Fitting a nanobody to a DUF2693 domain-containing protein

The nanobody covers a surface made mostly of strands, with a few adjoining loop residues, on a DUF2693 domain-containing protein from Dysgonomonas. Charged, polar and hydrophobic side chains all share this patch. Every structure and outcome here is computed rather than measured, so real binding may differ.

Target sequence: MAQILAKKVQKISWTDTIRGMKAGQTLYCTLKERLSVASRLSDYKKRHPEVEFSDWREIEPDKYAITCKKNCNDE

Starting binder: EVKLVESGGGLVQPGGSLRLSCAASGSLASLLVVGWYRQTPGKQRDLVADIDSAGGTFYGDSVKGRFTISRDNTKNTVYLQMNSLKPEDTAVYYCYGQDYDDEEYWGQGTQVTVSS

Structure prediction before any mutation:
Amino acid sequence: MAQILAKKVQKISWTDTIRGMKAGQTLYCTLKERLSVASRLSDYKKRHPEVEFSDWREIEPDKYAITCKKNCNDE
Amino acid sequence: EVKLVESGGGLVQPGGSLRLSCAASGSLASLLVVGWYRQTPGKQRDLVADIDSAGGTFYGDSVKGRFTISRDNTKNTVYLQMNSLKPEDTAVYYCYGQDYDDEEYWGQGTQVTVSS
């Protein structure tokens, strides 16, 4: 059996990050990432109208935060 | 509605410590996020630390490892323990809260001055 010697880092998509957030948890990102996160979040909310997220906060120049109020996987 | 009142600011020598307190007049548990920002003249407020309702904490890069945020819901108080203070930590520190209706609350600010 051949083994893969190089360690692979498995990247989690923004959609997977959003899906995994529990109530009260916060996502932090840069301005560059915010456009992608916002797009994924918009699509996620359309598929799951019961989820609730806060407004975006600018925590410093080029850094933003958004907090989950309620998600599908809560409880 | 929530009112936030800071205390514990002051003058301290480099390398010293201060503990800031933020007392909430309403229920602290009604806030989705609570934390501390700081501002120097002519600059935007920058996040120092926050703690969300899941207990997760976040620290700005310049304070990580030196400052600790905590929350005591039974005392309706948020704390910021500031150790190893440097002159660049000199600022007005504001307690901050965001509730579940996205309303934001700010304290009046408390001055921290780190100077020999």
């Amino acid at each position: 059996m051949a083994q893969i010697l190089a360690k692979k880092v498995q990247k989690i998509s923004w959609t997977d990050t959003i899906r995994g957030m529990k109530a009260g948890q916060t996502l932090y990102c840069t301005l560059k990432e915010r456009l992608s996160v916002a797009s994924r979040l918009s699509d996620y909310k359309k598929r799951h109208p019961e989820v609730e997220f806060s407004d975006w906060r600018e925590i410093e120049p080029d850094k933003y935060a958004i907090t989950c109020k309620k998600n599908c996987n809560d409880e | 509605e929530v009112k936030l009142v800071e205390s514990g600011g002051g003058l301290v020598q480099p390398g010293g410590s201060l503990r800031l307190s933020c007392a909430a007049s309403g229920s602290l548990a009604s806030l989705l996020v609570v934390g501390w920002y700081r501002q120097t003249p002519g600059k935007q407020r920058d996040l120092v630390a926050d703690i969300d309702s899941a207990g997760g904490t976040f620290y700005g890069d310049s304070v990580k490892g030196r400052f600790t945020i905590s929350r005591d819901n039974t005392k309706n108080t948020v704390y910021l323990q500031m150790n190893s203070l440097k002159p660049e930590d000199t600022a007005v520190y504001y307690c901050y809260g965001q509730d579940y209706d996205d309303e934001e609350y700010w304290g009046q600010g408390t001055q921290v001055t780190v100077s020999s």

Numbering is sequential along each chain, with no antibody scheme. Each mutant is built on the baseline, the best design so far, and edits are always to the binder.

1. Is Q98L+E104Q predicted to be a stronger or weaker binder than the starting baseline? Neither, it is about on par. In CDR3, Q98 hydrogen-bonds to target R57, whereas leucine only rests against it, and position 104 gives up a faint contact with the same arginine. Binder V33 and D50 also lose their interactions with R57. The baseline stays.

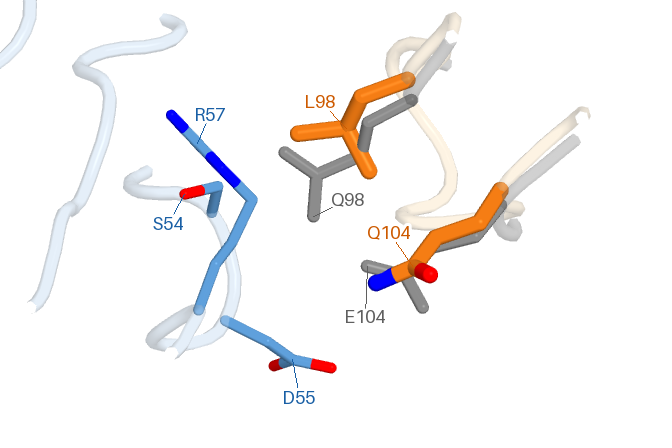
Q98L+E104Q is shown with old side chains in gray, new ones in orange and target S54, D55 and R57 in blue. In every panel, a dashed line is a polar contact in that particular model; the description keeps to bonds found in a majority of the models.

2. Is Q98Y+E104S neutral as far as predicted binding goes? Yes, and it is not kept. Tyrosine trades the hydrogen bond to target R57 for packing, while S104 has no lasting contact. Binder V33 parts from target R57 and T67, and binder Y37 from target I59, which may cancel any benefit of the ring.

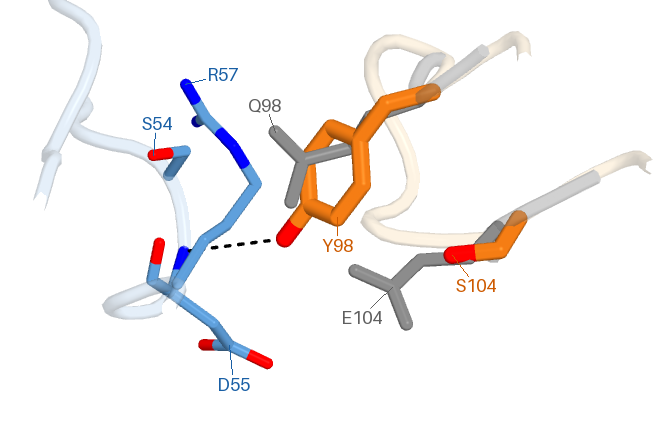
Q98Y+E104S is shown beside target S54, D55 and R57.

3. Would Q98W+E104V be worth keeping? Yes, predicted binding improves, and this becomes the baseline. Tryptophan replaces the hydrogen bond with packing across target D55 and R57, while V104 makes no stable contact. The broad ring may outweigh contacts lost at target T67 and I59, though this mutant cannot separate the edits.

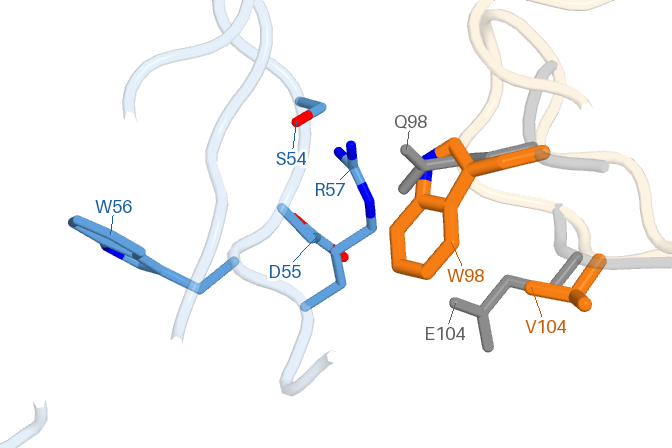
Q98W+E104V is shown with target S54, D55, W56 and R57.

4. Would L32N+Y100W be expected to bind better or worse than the baseline? Far worse. Binder L32 in CDR1 lies against target T67 and K69, and Y100 in CDR3 holds K69 through packing and a backbone hydrogen bond. The mutant cannot be placed reliably on the target, so contacts do not reveal which edit hurts.

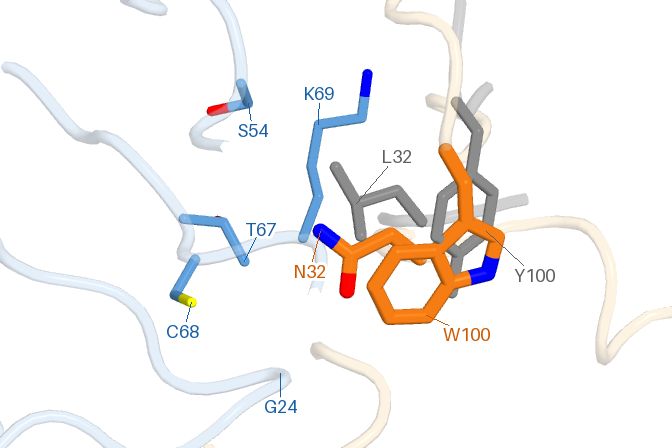
L32N+Y100W is shown near target T67, C68 and K69.

5. Is V33S+S53R modelled as a stronger or weaker binder? Much weaker. In CDR1, serine swaps valine's packing against target R57 for a hydrogen bond. In CDR2, R53 turns a slight touch of target G24 into packing and a backbone hydrogen bond. Binder W98 loses target D55, but the contacts hardly explain so large a drop.

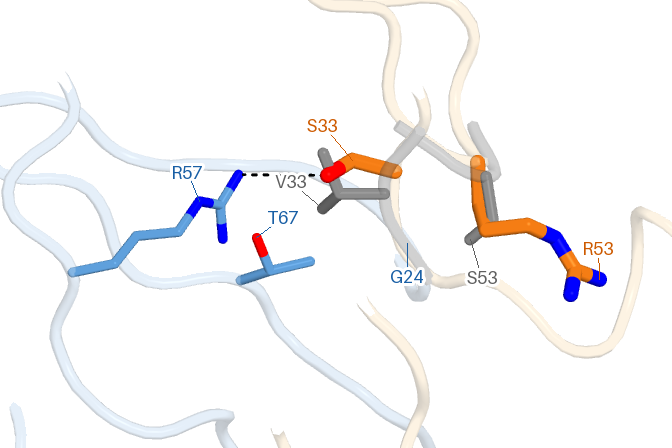
V33S+S53R is shown with target G24, R57 and T67.

6. Is V33Q a neutral edit? No, it is predicted to be highly detrimental. Valine sits against target R57, whereas the glutamine mutant has no dependable pose. With serine also faring badly, albeit in a pair, this position may need a compact hydrophobic residue.

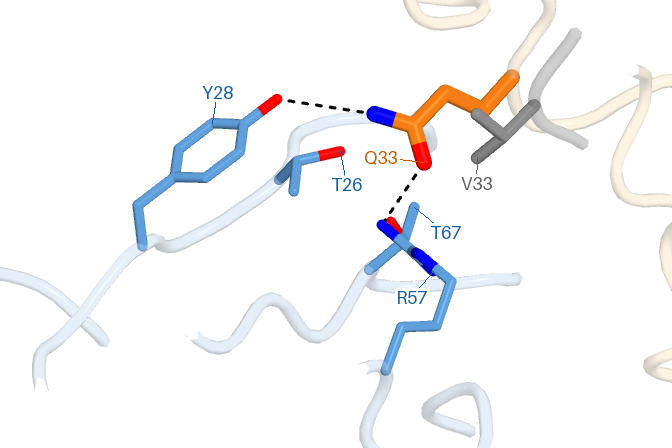
V33Q is shown among target T26, Y28, R57 and T67.

7. If D52T+F58N were adopted, would it be worth keeping? No, predicted binding declines sharply. In CDR2, D52 hydrogen-bonds to the backbone and side chain of target T26, and F58 covers target Y28, I59, E60 and K63. Losing either the carboxylate or the ring could be costly, but the mutant's placement is too uncertain to tell.

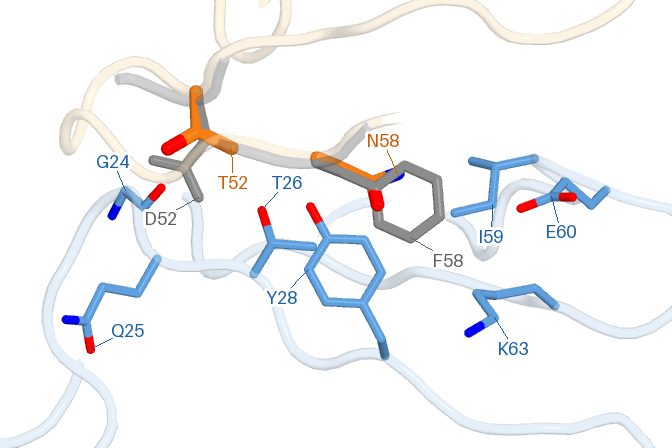
D52T+F58N is laid onto the earlier design's pose, with target T26, Y28, I59, E60 and K63.

8. Would S53A+F58Y bind better or worse in the prediction? Better, and both edits join the baseline. Y58 keeps the phenylalanine's packing and adds a hydrogen bond to target E60, a natural partner for a hydroxyl. Binder position 53 goes from grazing target G24 to bonding with it, backbone to backbone. Either edit or both may account for the gain.

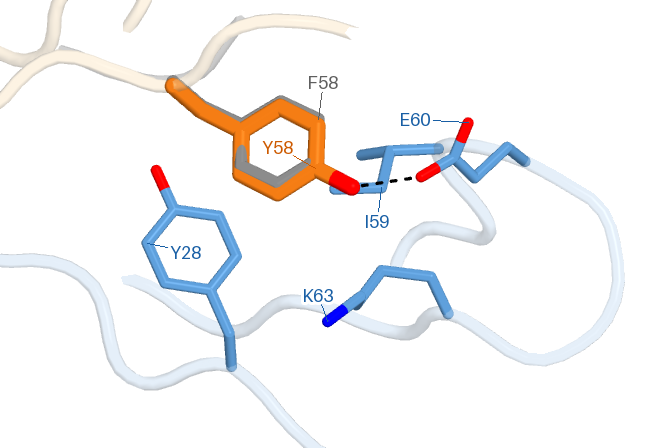
F58Y is shown with target Y28, I59, E60 and K63.

9. Does D50L make a stronger or weaker predicted binder? Stronger, and it is carried forward. This CDR2 aspartate bonds to target Y28 and R57 in the starting design, but by now only skims them. Leucine instead nestles against target I59, and binder D102 gains a backbone hydrogen bond to target R57. A hydrophobic side chain probably suits this spot better than an underused charge.

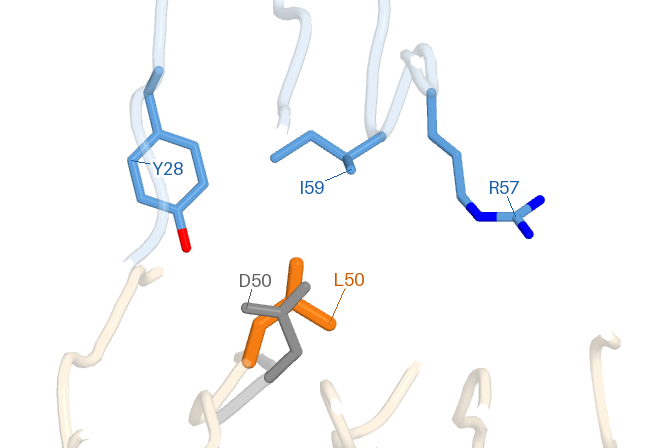
D50L is shown beside target Y28, R57 and I59.

10. Is A54F+Y100E neutral for computed binding? No, it is very harmful. In CDR2, F54 keeps alanine's contacts with target G24 and Q25 and reaches target K22, but binder A53 loses its backbone bond to G24. Binder E100 retains the backbone bond to target K69 without tyrosine's packing, and binder D102 loses its salt bridges. Crowding at 54, or extra negative charge near D102, may be responsible.

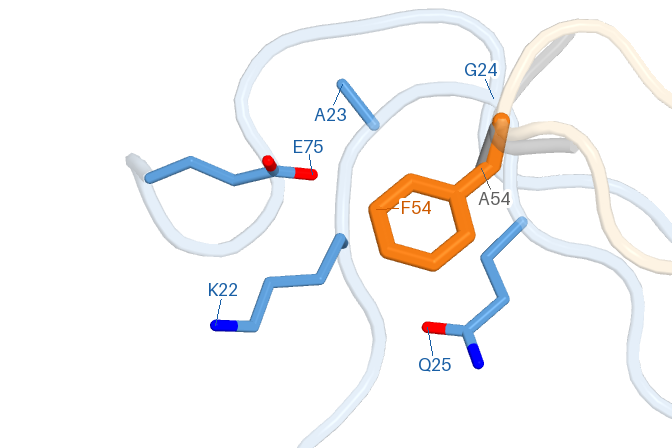
A54F is shown with target K22, A23, G24 and Q25.

11. Would D52S be worth adopting? No, modelled binding falls steeply. Aspartate fits against target Q25 and T26 and hydrogen-bonds to T26, whereas the shorter serine scarcely reaches that strand. Because this edit stands alone, it suggests that those hydrogen bonds anchor CDR2.

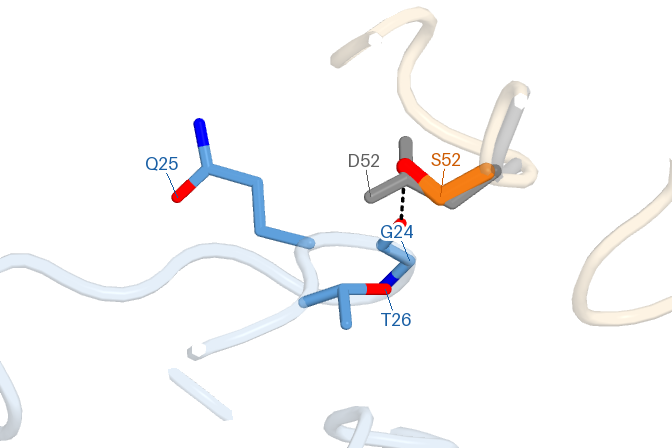
D52S is shown next to target G24, Q25 and T26.

12. Would V104S be expected to bind better or worse? About the same, so valine stays. Serine turns a marginal contact with target R57 into a hydrogen bond, while binder D102 loses its salt bridge to that arginine, perhaps an even trade. Such tolerance suggests that tryptophan is the more useful half of Q98W+E104V.

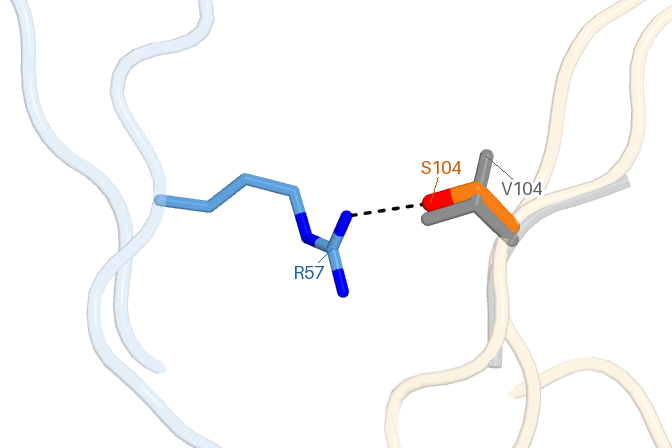
V104S is shown with target R57.

13. Is L50F+D102N predicted to be stronger or weaker than the baseline? Weaker. Phenylalanine meets target I59 as leucine does. In CDR3, asparagine relieves the repulsion from target D55 and adds a hydrogen bond to it, but forfeits the salt bridges to target R57 and K69. The lost charge is a plausible cause, though the bulkier F50 may contribute.

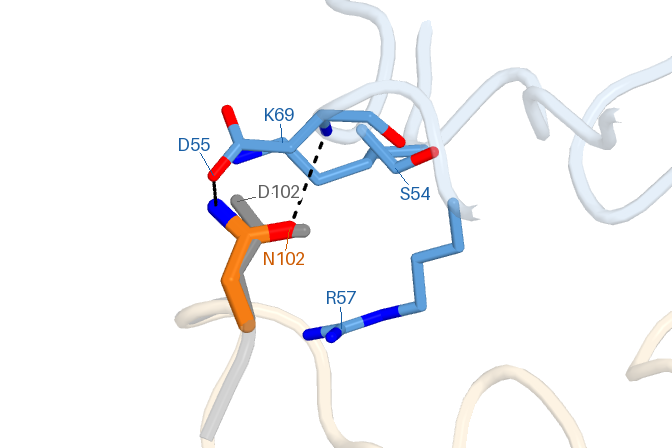
D102N is shown among target S54, D55, R57 and K69.

14. Is D101Q+D102F a neutral change? No, predicted binding suffers greatly. In CDR3, position 101 loses only a glancing contact with target K69. F102 lies across target S54, D55 and R57 but lacks aspartate's salt bridges and its bond to the D55 backbone. Packing seems a poor substitute here, although the edits are not tested apart.

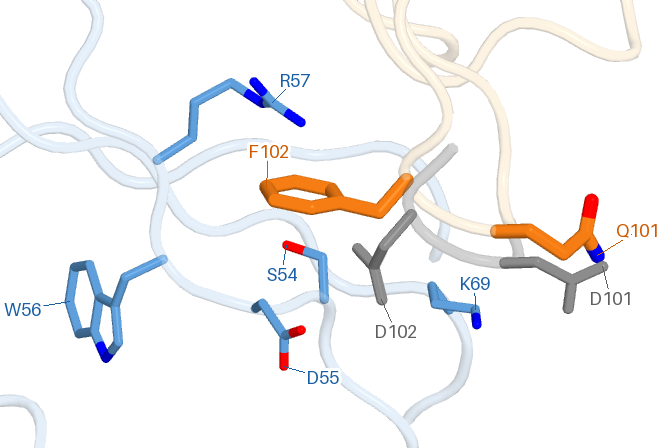
D101Q+D102F is shown with target S54, D55, R57 and K69.

15. If D52Q+Y100W were adopted, would it be worth keeping? No, expected binding drops a long way. The edits alter the residues that grip target T26 and K69, and no trustworthy pose emerges to explain the loss. Given the D52S result, removing the aspartate may be enough, leaving the effect of Y100W unclear.

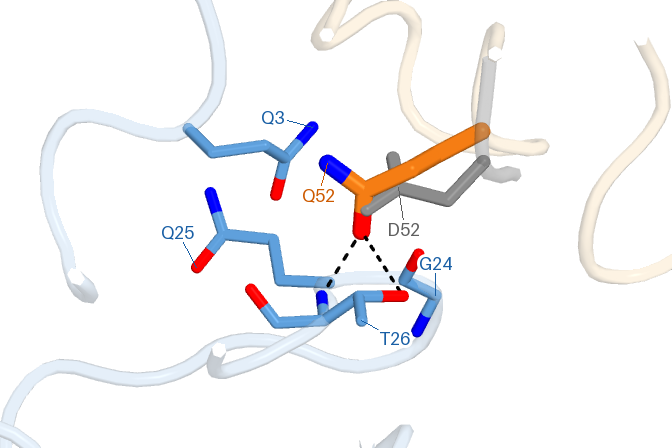
D52Q is shown near target G24, Q25 and T26.

16. Would L32F+L50I be predicted to bind better or worse? Much worse. F32 keeps leucine's contacts with target T67 and K69 and adds target S54, while I50 leans on target Y28 instead of I59. Binder D102 loses its salt bridge to target R57. The new shapes may disturb the fit, but neither edit can be singled out.

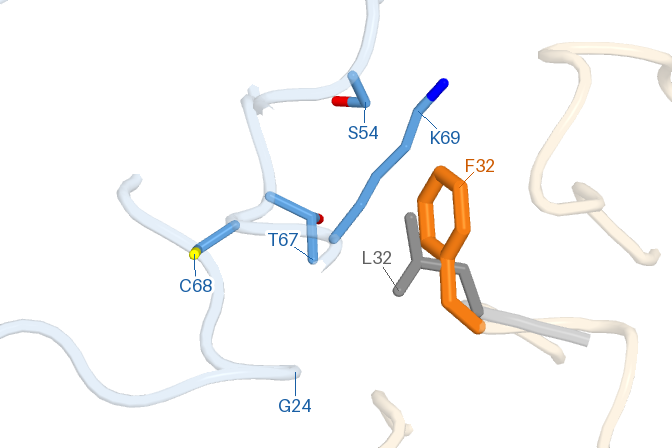
L32F is shown with target S54, T67, C68 and K69.

The best design overall carries D50L+S53A+F58Y+Q98W+E104V. It is predicted to bind far better than the start, with a confidently modelled interface.

Final binder: EVKLVESGGGLVQPGGSLRLSCAASGSLASLLVVGWYRQTPGKQRDLVALIDAAGGTYYGDSVKGRFTISRDNTKNTVYLQMNSLKPEDTAVYYCYGWDYDDEVYWGQGTQVTVSS

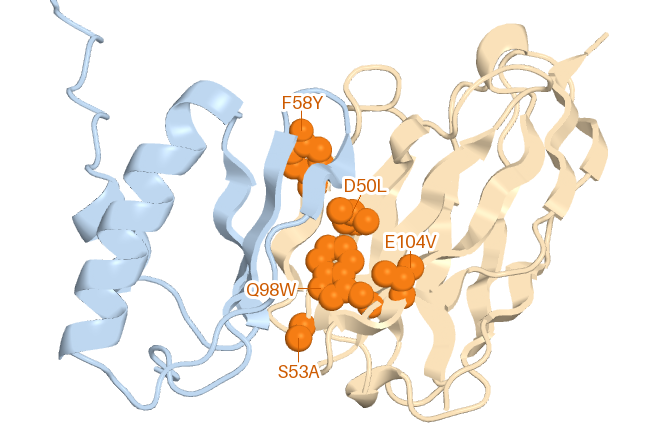
The final complex is shown with the target in pale blue, the binder in pale orange and side chains that differ from the start as orange spheres.

The predictions favor a binder that combines polar anchors with well-sized packing residues. In CDR2, they favor aspartate at 52 for target T26, leucine at 50 for target I59, small residues at 53 and 54 whose backbones pair with target G24, and tyrosine at 58 to cover target Y28 and I59 and bond to E60. In CDR3, they favor tryptophan at 98 against target R57, tyrosine at 100 along target K69, and aspartate at 102 to bridge those positive charges. Binder L32 covers target T67 and K69, and framework Y37 and L47 support the contact at target I59.

Position 104 appears tolerant. The clearest things to avoid are serine at 52 and glutamine at 33. Removing the charge at 102, enlarging 32 or 54, and replacing Y100 also look unfavorable, though that evidence comes only from paired edits.